User: What surface does this nanobody cover on its target, an HTH domain-containing protein from Ancylomarina?

Target: MDYVTYSEKLQYIKSLAKRGATGSCKELAEKLNVSESTVKRMIRCLRILGVNIKFCNYRRSYKIISED

Starting nanobody: EVQLVESGGGLVQPGGSLRLSCAASGFTSSLNTAAWFRQAPGKEREGVSGINLRSGSTYYADSVKGRFTISSDNAKNTVYLQMNSLRPEDTAVYYCARGFMSSPSRLGSDDMAYWGKGTLVTVSS

Structure prediction before any mutation:
Amino acid sequence: MDYVTYSEKLQYIKSLAKRGATGSCKELAEKLNVSESTVKRMIRCLRILGVNIKFCNYRRSYKIISED
Amino acid sequence: EVQLVESGGGLVQPGGSLRLSCAASGFTSSLNTAAWFRQAPGKEREGVSGINLRSGSTYYADSVKGRFTISSDNAKNTVYLQMNSLRPEDTAVYYCARGFMSSPSRLGSDDMAYWGKGTLVTVSS
Repeated sequence: MDYVTYSEKLQYIKSLAKRGATGSCKELAEKLNVSESTVKRMIRCLRILGVNIKFCNYRRSYKIISED
Repeated sequence: EVQLVESGGGLVQPGGSLRLSCAASGFTSSLNTAAWFRQAPGKEREGVSGINLRSGSTYYADSVKGRFTISSDNAKNTVYLQMNSLRPEDTAVYYCARGFMSSPSRLGSDDMAYWGKGTLVTVSS
């Protein structure tokens, strides 16, 4: 996957997570057209970049913990 | 950056036809799904039609089947919605959208990564 596509997918993940709309890892993988393994790597990449992102079992979605 | 620009909206009489266009620019090679949504005043935005840009597989909401046709011209990076036999209830702002999904078996707003600003379609005598 080229750098531009990877970057665009990271921004899309952030947008979904801000509103609790990613779904599960499997559902997010389908939205992104990637493997679940790739989703997990992308989530780690966001964390390395300083995004406080965690999976919320209640919402069944990744969520960004507010930085405000 | 990816930009989507709709055109072709306007005022049309019931029974008439319109063709909407959505021109995409920017890096779109991984955006396999294109779709049209619409939002009528006071209603939630709903999926109208979608297409997988690689396979040509299409989806239509039941309310538009047989009247609307989605198509694409990949060389122009443009998606179309041919709307025939228009009814007053088709009045809405129509949005084009693109997503990474490979198979649009159902169109949810959260399945789309990029959105246009919309074009107004009014069906009225």

Expert: It covers a mostly helical patch, with Tyr12, Leu16 and Leu32 among charged residues such as Glu8, Arg19 and Lys31. Numbering runs sequentially along each chain, not by an antibody scheme. Every structure and binding effect here is computed, not measured.

User: The first step is S30Q+M101Y+A113G+Y114F. In the binder, Ser30 rests on target Thr5, Met101 packs and backbone-bonds with target Lys31, Ala113 meets target Tyr12, and Tyr114 hydrogen-bonds to target Glu8. Would this variant be predicted to lose grip?

Expert: Yes, its predicted grip loosens sharply, leaving no reliable pose. Phenylalanine lacks the hydroxyl for Glu8 and glycine offers less packing, but neither can be singled out.

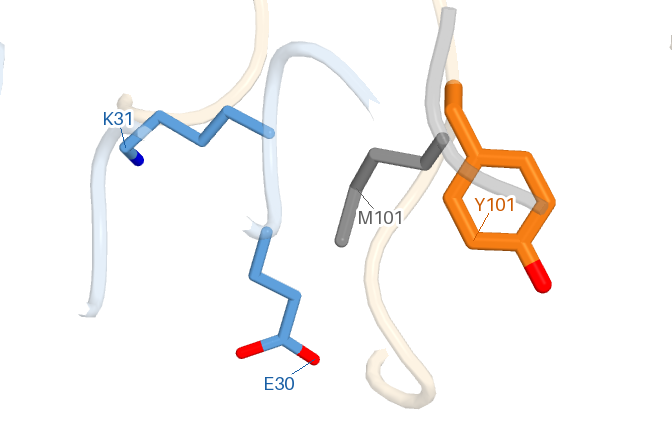
M101Y near target Glu30 and Lys31, with the old side chain gray, the new one orange and target residues blue. Each close-up shows one of several predicted models, with close polar atoms joined by dashes; the text follows the consensus of the predictions, so the two can differ.

User: Take S30D+N32G+D110Y+D111N. Binder Ser30 touches target Thr5, binder Asn32 grazes target Asn33, and the aspartates form salt bridges with target Arg19 and Lys31. Is this expected to be affinity-enhancing or reducing?

Expert: Expected to be strongly reducing, with no settled placement. Removing both CDR3 charges may contribute.

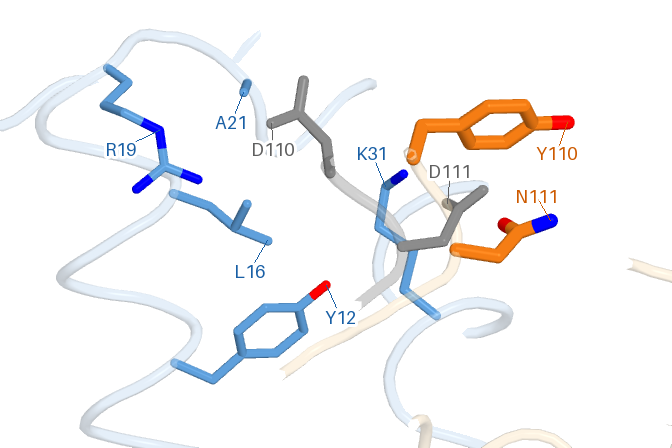
D110Y+D111N with target Tyr12, Leu16, Arg19, Ala21 and Lys31.

User: Binder Ala113 lies against target Tyr12. Verdict on A113P alone?

Expert: Highly detrimental in the prediction, which finds no dependable pose. Proline restricts the backbone, perhaps awkwardly for the loop in this parent.

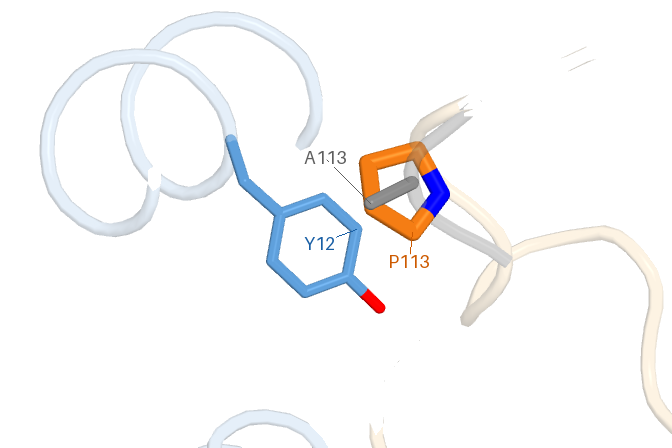
A113P overlaid on the parent's pose, beside target Tyr12.

User: Binder Asp111 pairs with target Lys31. Does D111N alone impair predicted binding?

Expert: Yes, predicted binding is badly impaired. Asn111 hardly reaches Lys31 and the binder shifts: its Ser29 and Ser30 hydrogen-bond to target Glu8, while its Phe27 leaves target Asp2, Val4 and Thr5. The salt bridge seems to steady this particular parent.

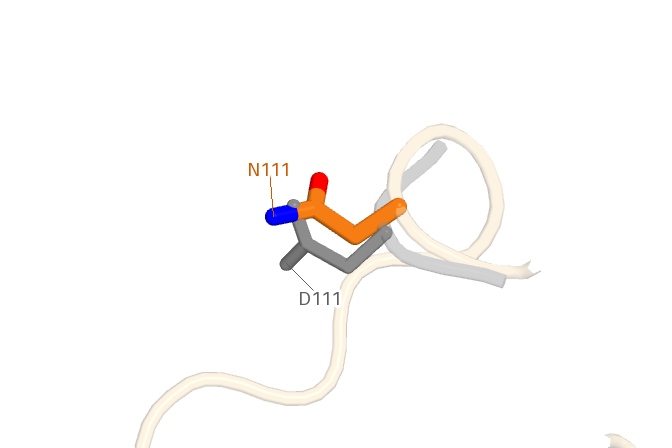
D111N, with the old binder overlaid on the new pose.

User: Binder Asp110 pairs with target Arg19, packs on Leu16 and Ala21, and backbone-bonds to Tyr12. Suppose D110W were introduced?

Expert: Predicted binding would probably weaken greatly; no convincing complex emerges. Tryptophan cannot form the salt bridge and may be too bulky here.

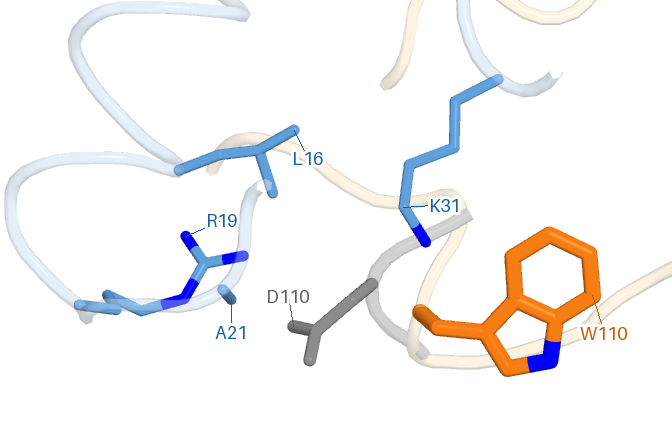
D110W among target Leu16, Arg19, Ala21 and Lys31.

User: Consider F27L+S30Q+M101E+D111T. Binder Phe27 covers target Asp2, Val4 and Thr5, Ser30 shares that threonine, and Met101 and Asp111 hold target Lys31. Would this be expected to raise or lower predicted binding?

Expert: It is predicted to lower it substantially, with the pose unresolved. Two contact areas change together, so the cause is unclear.

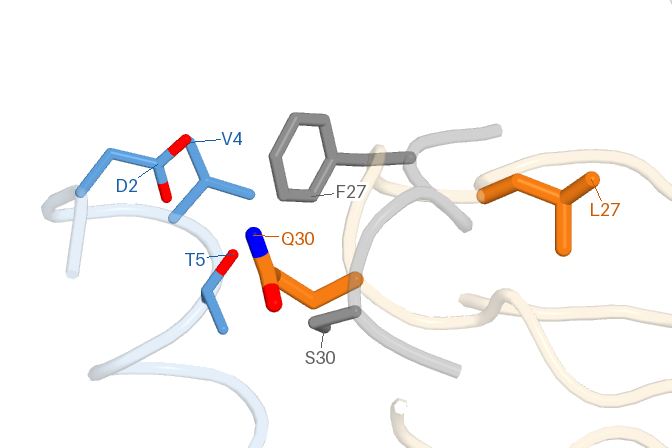
F27L+S30Q near target Asp2, Val4 and Thr5.

User: In F27M+S102T+M112E+Y114F, binder Phe27 covers the target's N-terminus, Ser102 and Met112 brush target Asn33 and Tyr12, and Tyr114 bonds to target Glu8. Would the modelled grip loosen?

Expert: Yes, considerably, in the model, and no pose is trustworthy. Losing the Tyr114 hydroxyl is one untested explanation.

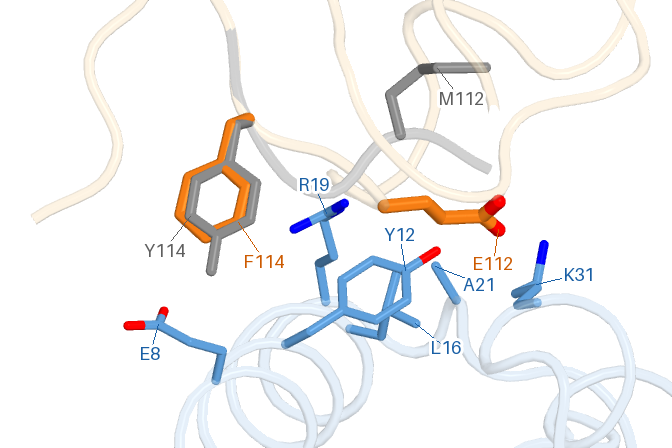
Y114F+M112E overlaid on the parent's pose, near target Glu8, Tyr12 and Lys31.

User: And F27M+S30A+F100G+D111E? Binder Phe27 and Ser30 meet the target's N-terminus, Phe100 packs against target Glu8, Lys9, Tyr12 and Leu32, and Asp111 pairs with target Lys31. Enhancing or reducing?

Expert: Expected to be severely reducing, without a credible pose. Glycine would empty the space the ring fills, though the other mutations may matter too.

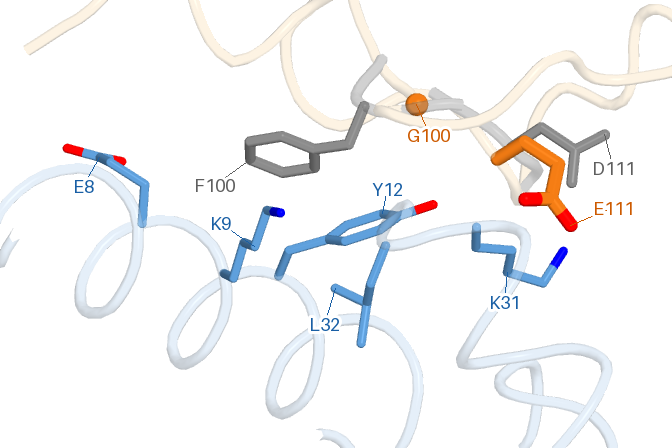
F100G+D111E overlaid on the parent's pose, with target Glu8, Lys9, Tyr12, Lys31 and Leu32.

User: Binder Met101 packs on target Lys31, and their backbones hydrogen-bond. Verdict on M101H?

Expert: Beneficial, by prediction, and it becomes the parent. His101 keeps both contacts. Binder Arg106 gains a salt bridge to target Glu30, though it also nears the like-charged Lys31, and binder Phe27 leaves target Thr5. Histidine may position the loop to allow the new pairing.

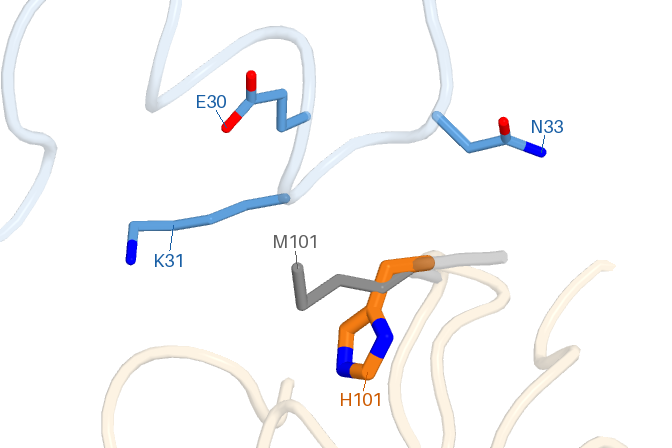
M101H beside target Glu30, Lys31 and Asn33.

User: Now F100L+S102F+R106F+D111S. Binder Phe100 sits against target Tyr12 and its neighbors, Ser102 skims target Asn33, Arg106 pairs with target Glu30, and Asp111 bonds to target Lys31 and Tyr12. Is computed binding impaired?

Expert: Yes, heavily, as modelled, with no clear docking. Giving up two salt bridges and the ring at 100 could all contribute.

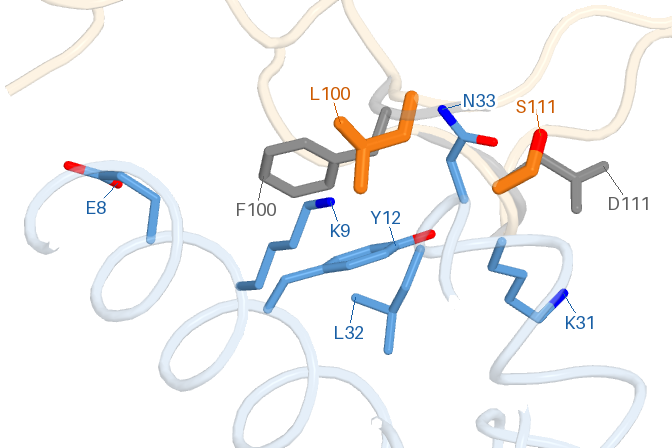
F100L+D111S overlaid on the parent's pose, near target Tyr12, Lys31 and Leu32.

User: Binder His101 and Asp111 hold target Lys31, Arg106 pairs with target Glu30, and Ser105 has no steady partner. What would H101F+S105Y+R106A+D111N do?

Expert: Binding is expected to fall steeply, and no firm pose is found. Both charge pairs on this side go at once, which might be too much.

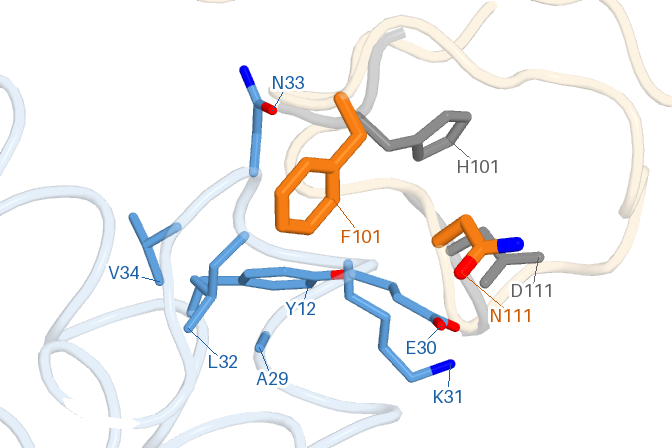
H101F+D111N overlaid on the parent's pose, near target Tyr12, Glu30 and Lys31.

User: What about S109V+D111N+M112Y+A113P? Binder Ser109 has no steady contact, Asp111 bonds to target Lys31 and Tyr12, Met112 grazes that tyrosine, and Ala113 packs on it. Would this raise or lower predicted binding?

Expert: It is expected to raise it, and all four mutations enter the parent. Asn111 loses the salt bridge but keeps its backbone bond to Tyr12. Pro113 packs on that ring, Tyr112 only grazes it, and Val109 has no lasting partner. Binder Phe100 leaves target Glu8, and binder Arg106 no longer crowds target Lys31.

These contacts don't clearly explain the gain. D111N and A113P each hurt alone in the starting design, so their effects appear to depend on surrounding residues, perhaps through loop shape.

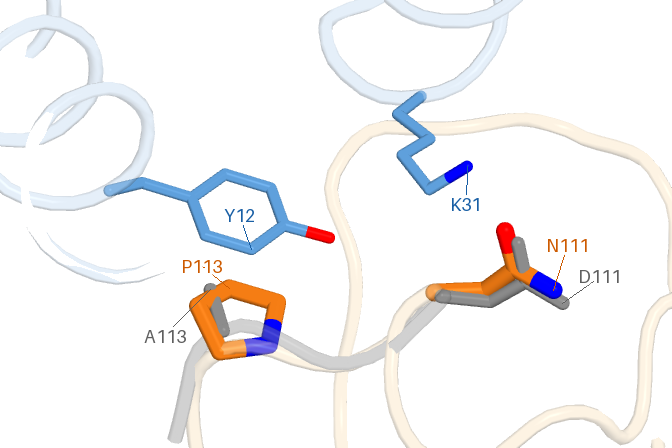
D111N+A113P with target Tyr12 and Lys31.

User: Binder Phe100 now packs on target Lys9, Tyr12 and Leu32. Would F100E be expected to lose grip?

Expert: Yes, the computed grip loosens drastically, and no pose holds up. A carboxylate probably suits this largely nonpolar site poorly, even with lysine nearby.

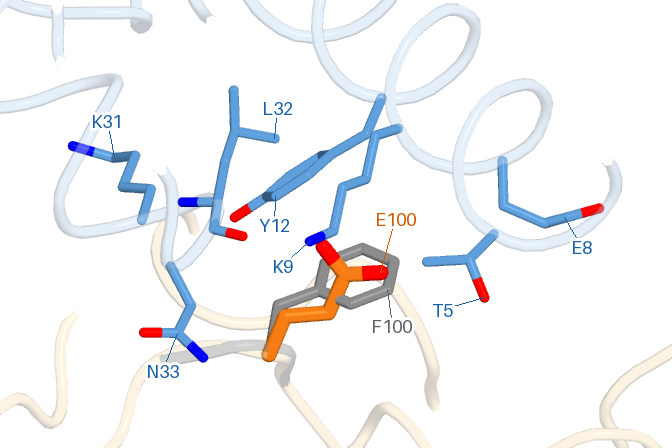
F100E overlaid on the parent's pose, near target Lys9, Tyr12 and Leu32.

User: Next is F27M+N32D+R106I+P113I. Binder Phe27 touches target Asp2 and Val4, Asn32 skims target Asn33, Arg106 pairs with target Glu30, and Pro113 rests on target Tyr12. Enhancing or reducing?

Expert: Expected to be sharply reducing, with the placement uncertain. Losing the salt bridge or proline's rigidity could be responsible.

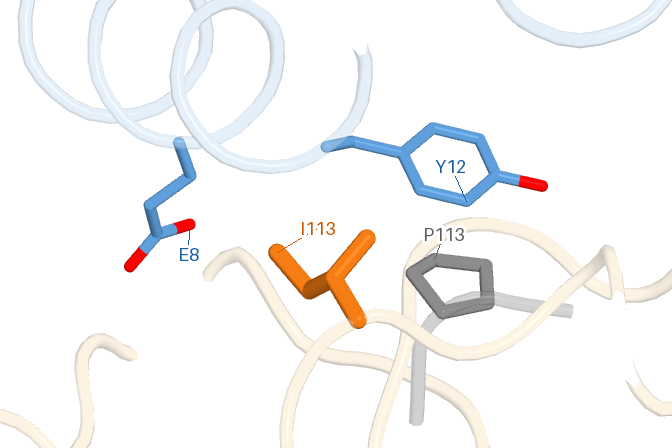
P113I near target Glu8 and Tyr12.

User: Binder Asn32 only brushes target Asn33. Verdict on N32L?

Expert: Predicted to be neutral, so the parent stays. Leucine makes equally faint contact, suggesting this position contributes little.

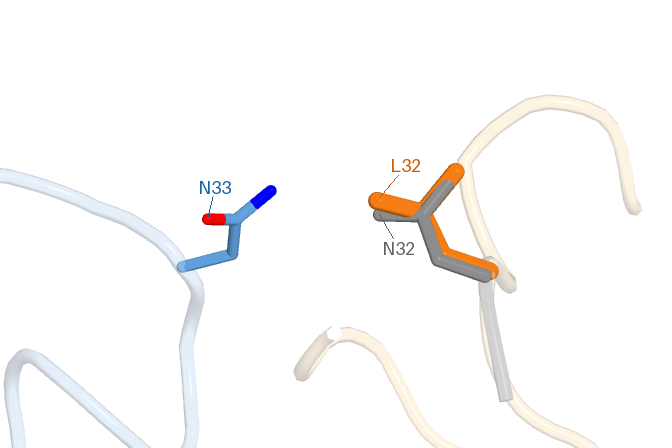
N32L beside target Asn33.

User: Binder Arg54, in CDR2, has no steady target contact. Does R54K impair modelled binding?

Expert: No; predicted binding is left about the same, and the parent is kept. Lysine preserves the charge and likewise finds no partner.

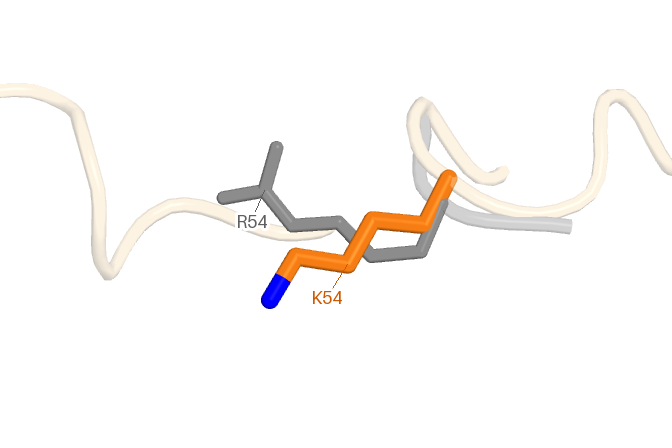
Close-up of R54K.

User: Binder Phe27 lies on target Asp2 and Val4. Suppose F27M came alone?

Expert: Little change in binding is predicted, and it is not adopted. Methionine leaves Asp2 but still packs on Val4, so a nonpolar chain seems sufficient.

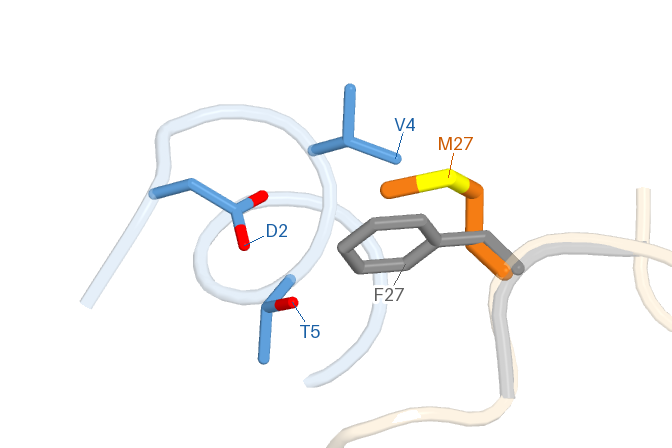
F27M with target Asp2, Val4 and Thr5.

User: Which design comes out best, and what does this target want?

Expert: The best carries M101H+S109V+D111N+M112Y+A113P. It has a confidently modelled interface and is predicted to bind far better than the start.

Final nanobody: EVQLVESGGGLVQPGGSLRLSCAASGFTSSLNTAAWFRQAPGKEREGVSGINLRSGSTYYADSVKGRFTISSDNAKNTVYLQMNSLRPEDTAVYYCARGFHSSPSRLGVDNYPYWGKGTLVTVSS

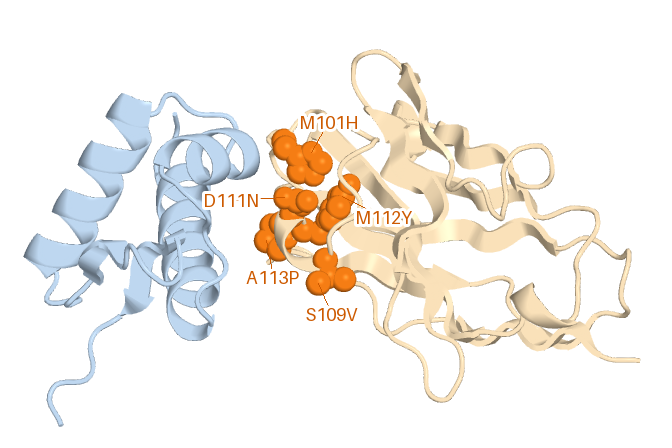
The final complex, target pale blue and binder pale orange, with side chains that differ from the start as orange spheres.

The predictions favor a binder whose CDR3 gathers around target Tyr12. Keep a large nonpolar side chain, Phe100, against target Lys9, Tyr12 and Leu32, and an acid, Asp110, facing target Arg19. Binder His101 suits target Lys31. Binder Arg106 pairs with target Glu30 and Tyr114 bonds to target Glu8, though neither is tested alone. Binder Asn111 and Pro113 are favored only in the company of His101, Val109 and Tyr112.

At the edge, binder position 27 accepts phenylalanine or methionine against target Val4, and positions 32 and 54 tolerate the single swaps tried. Avoid an acid at binder position 100, a bulky aromatic at 110, and assuming that a mutation behaves alike in every parent.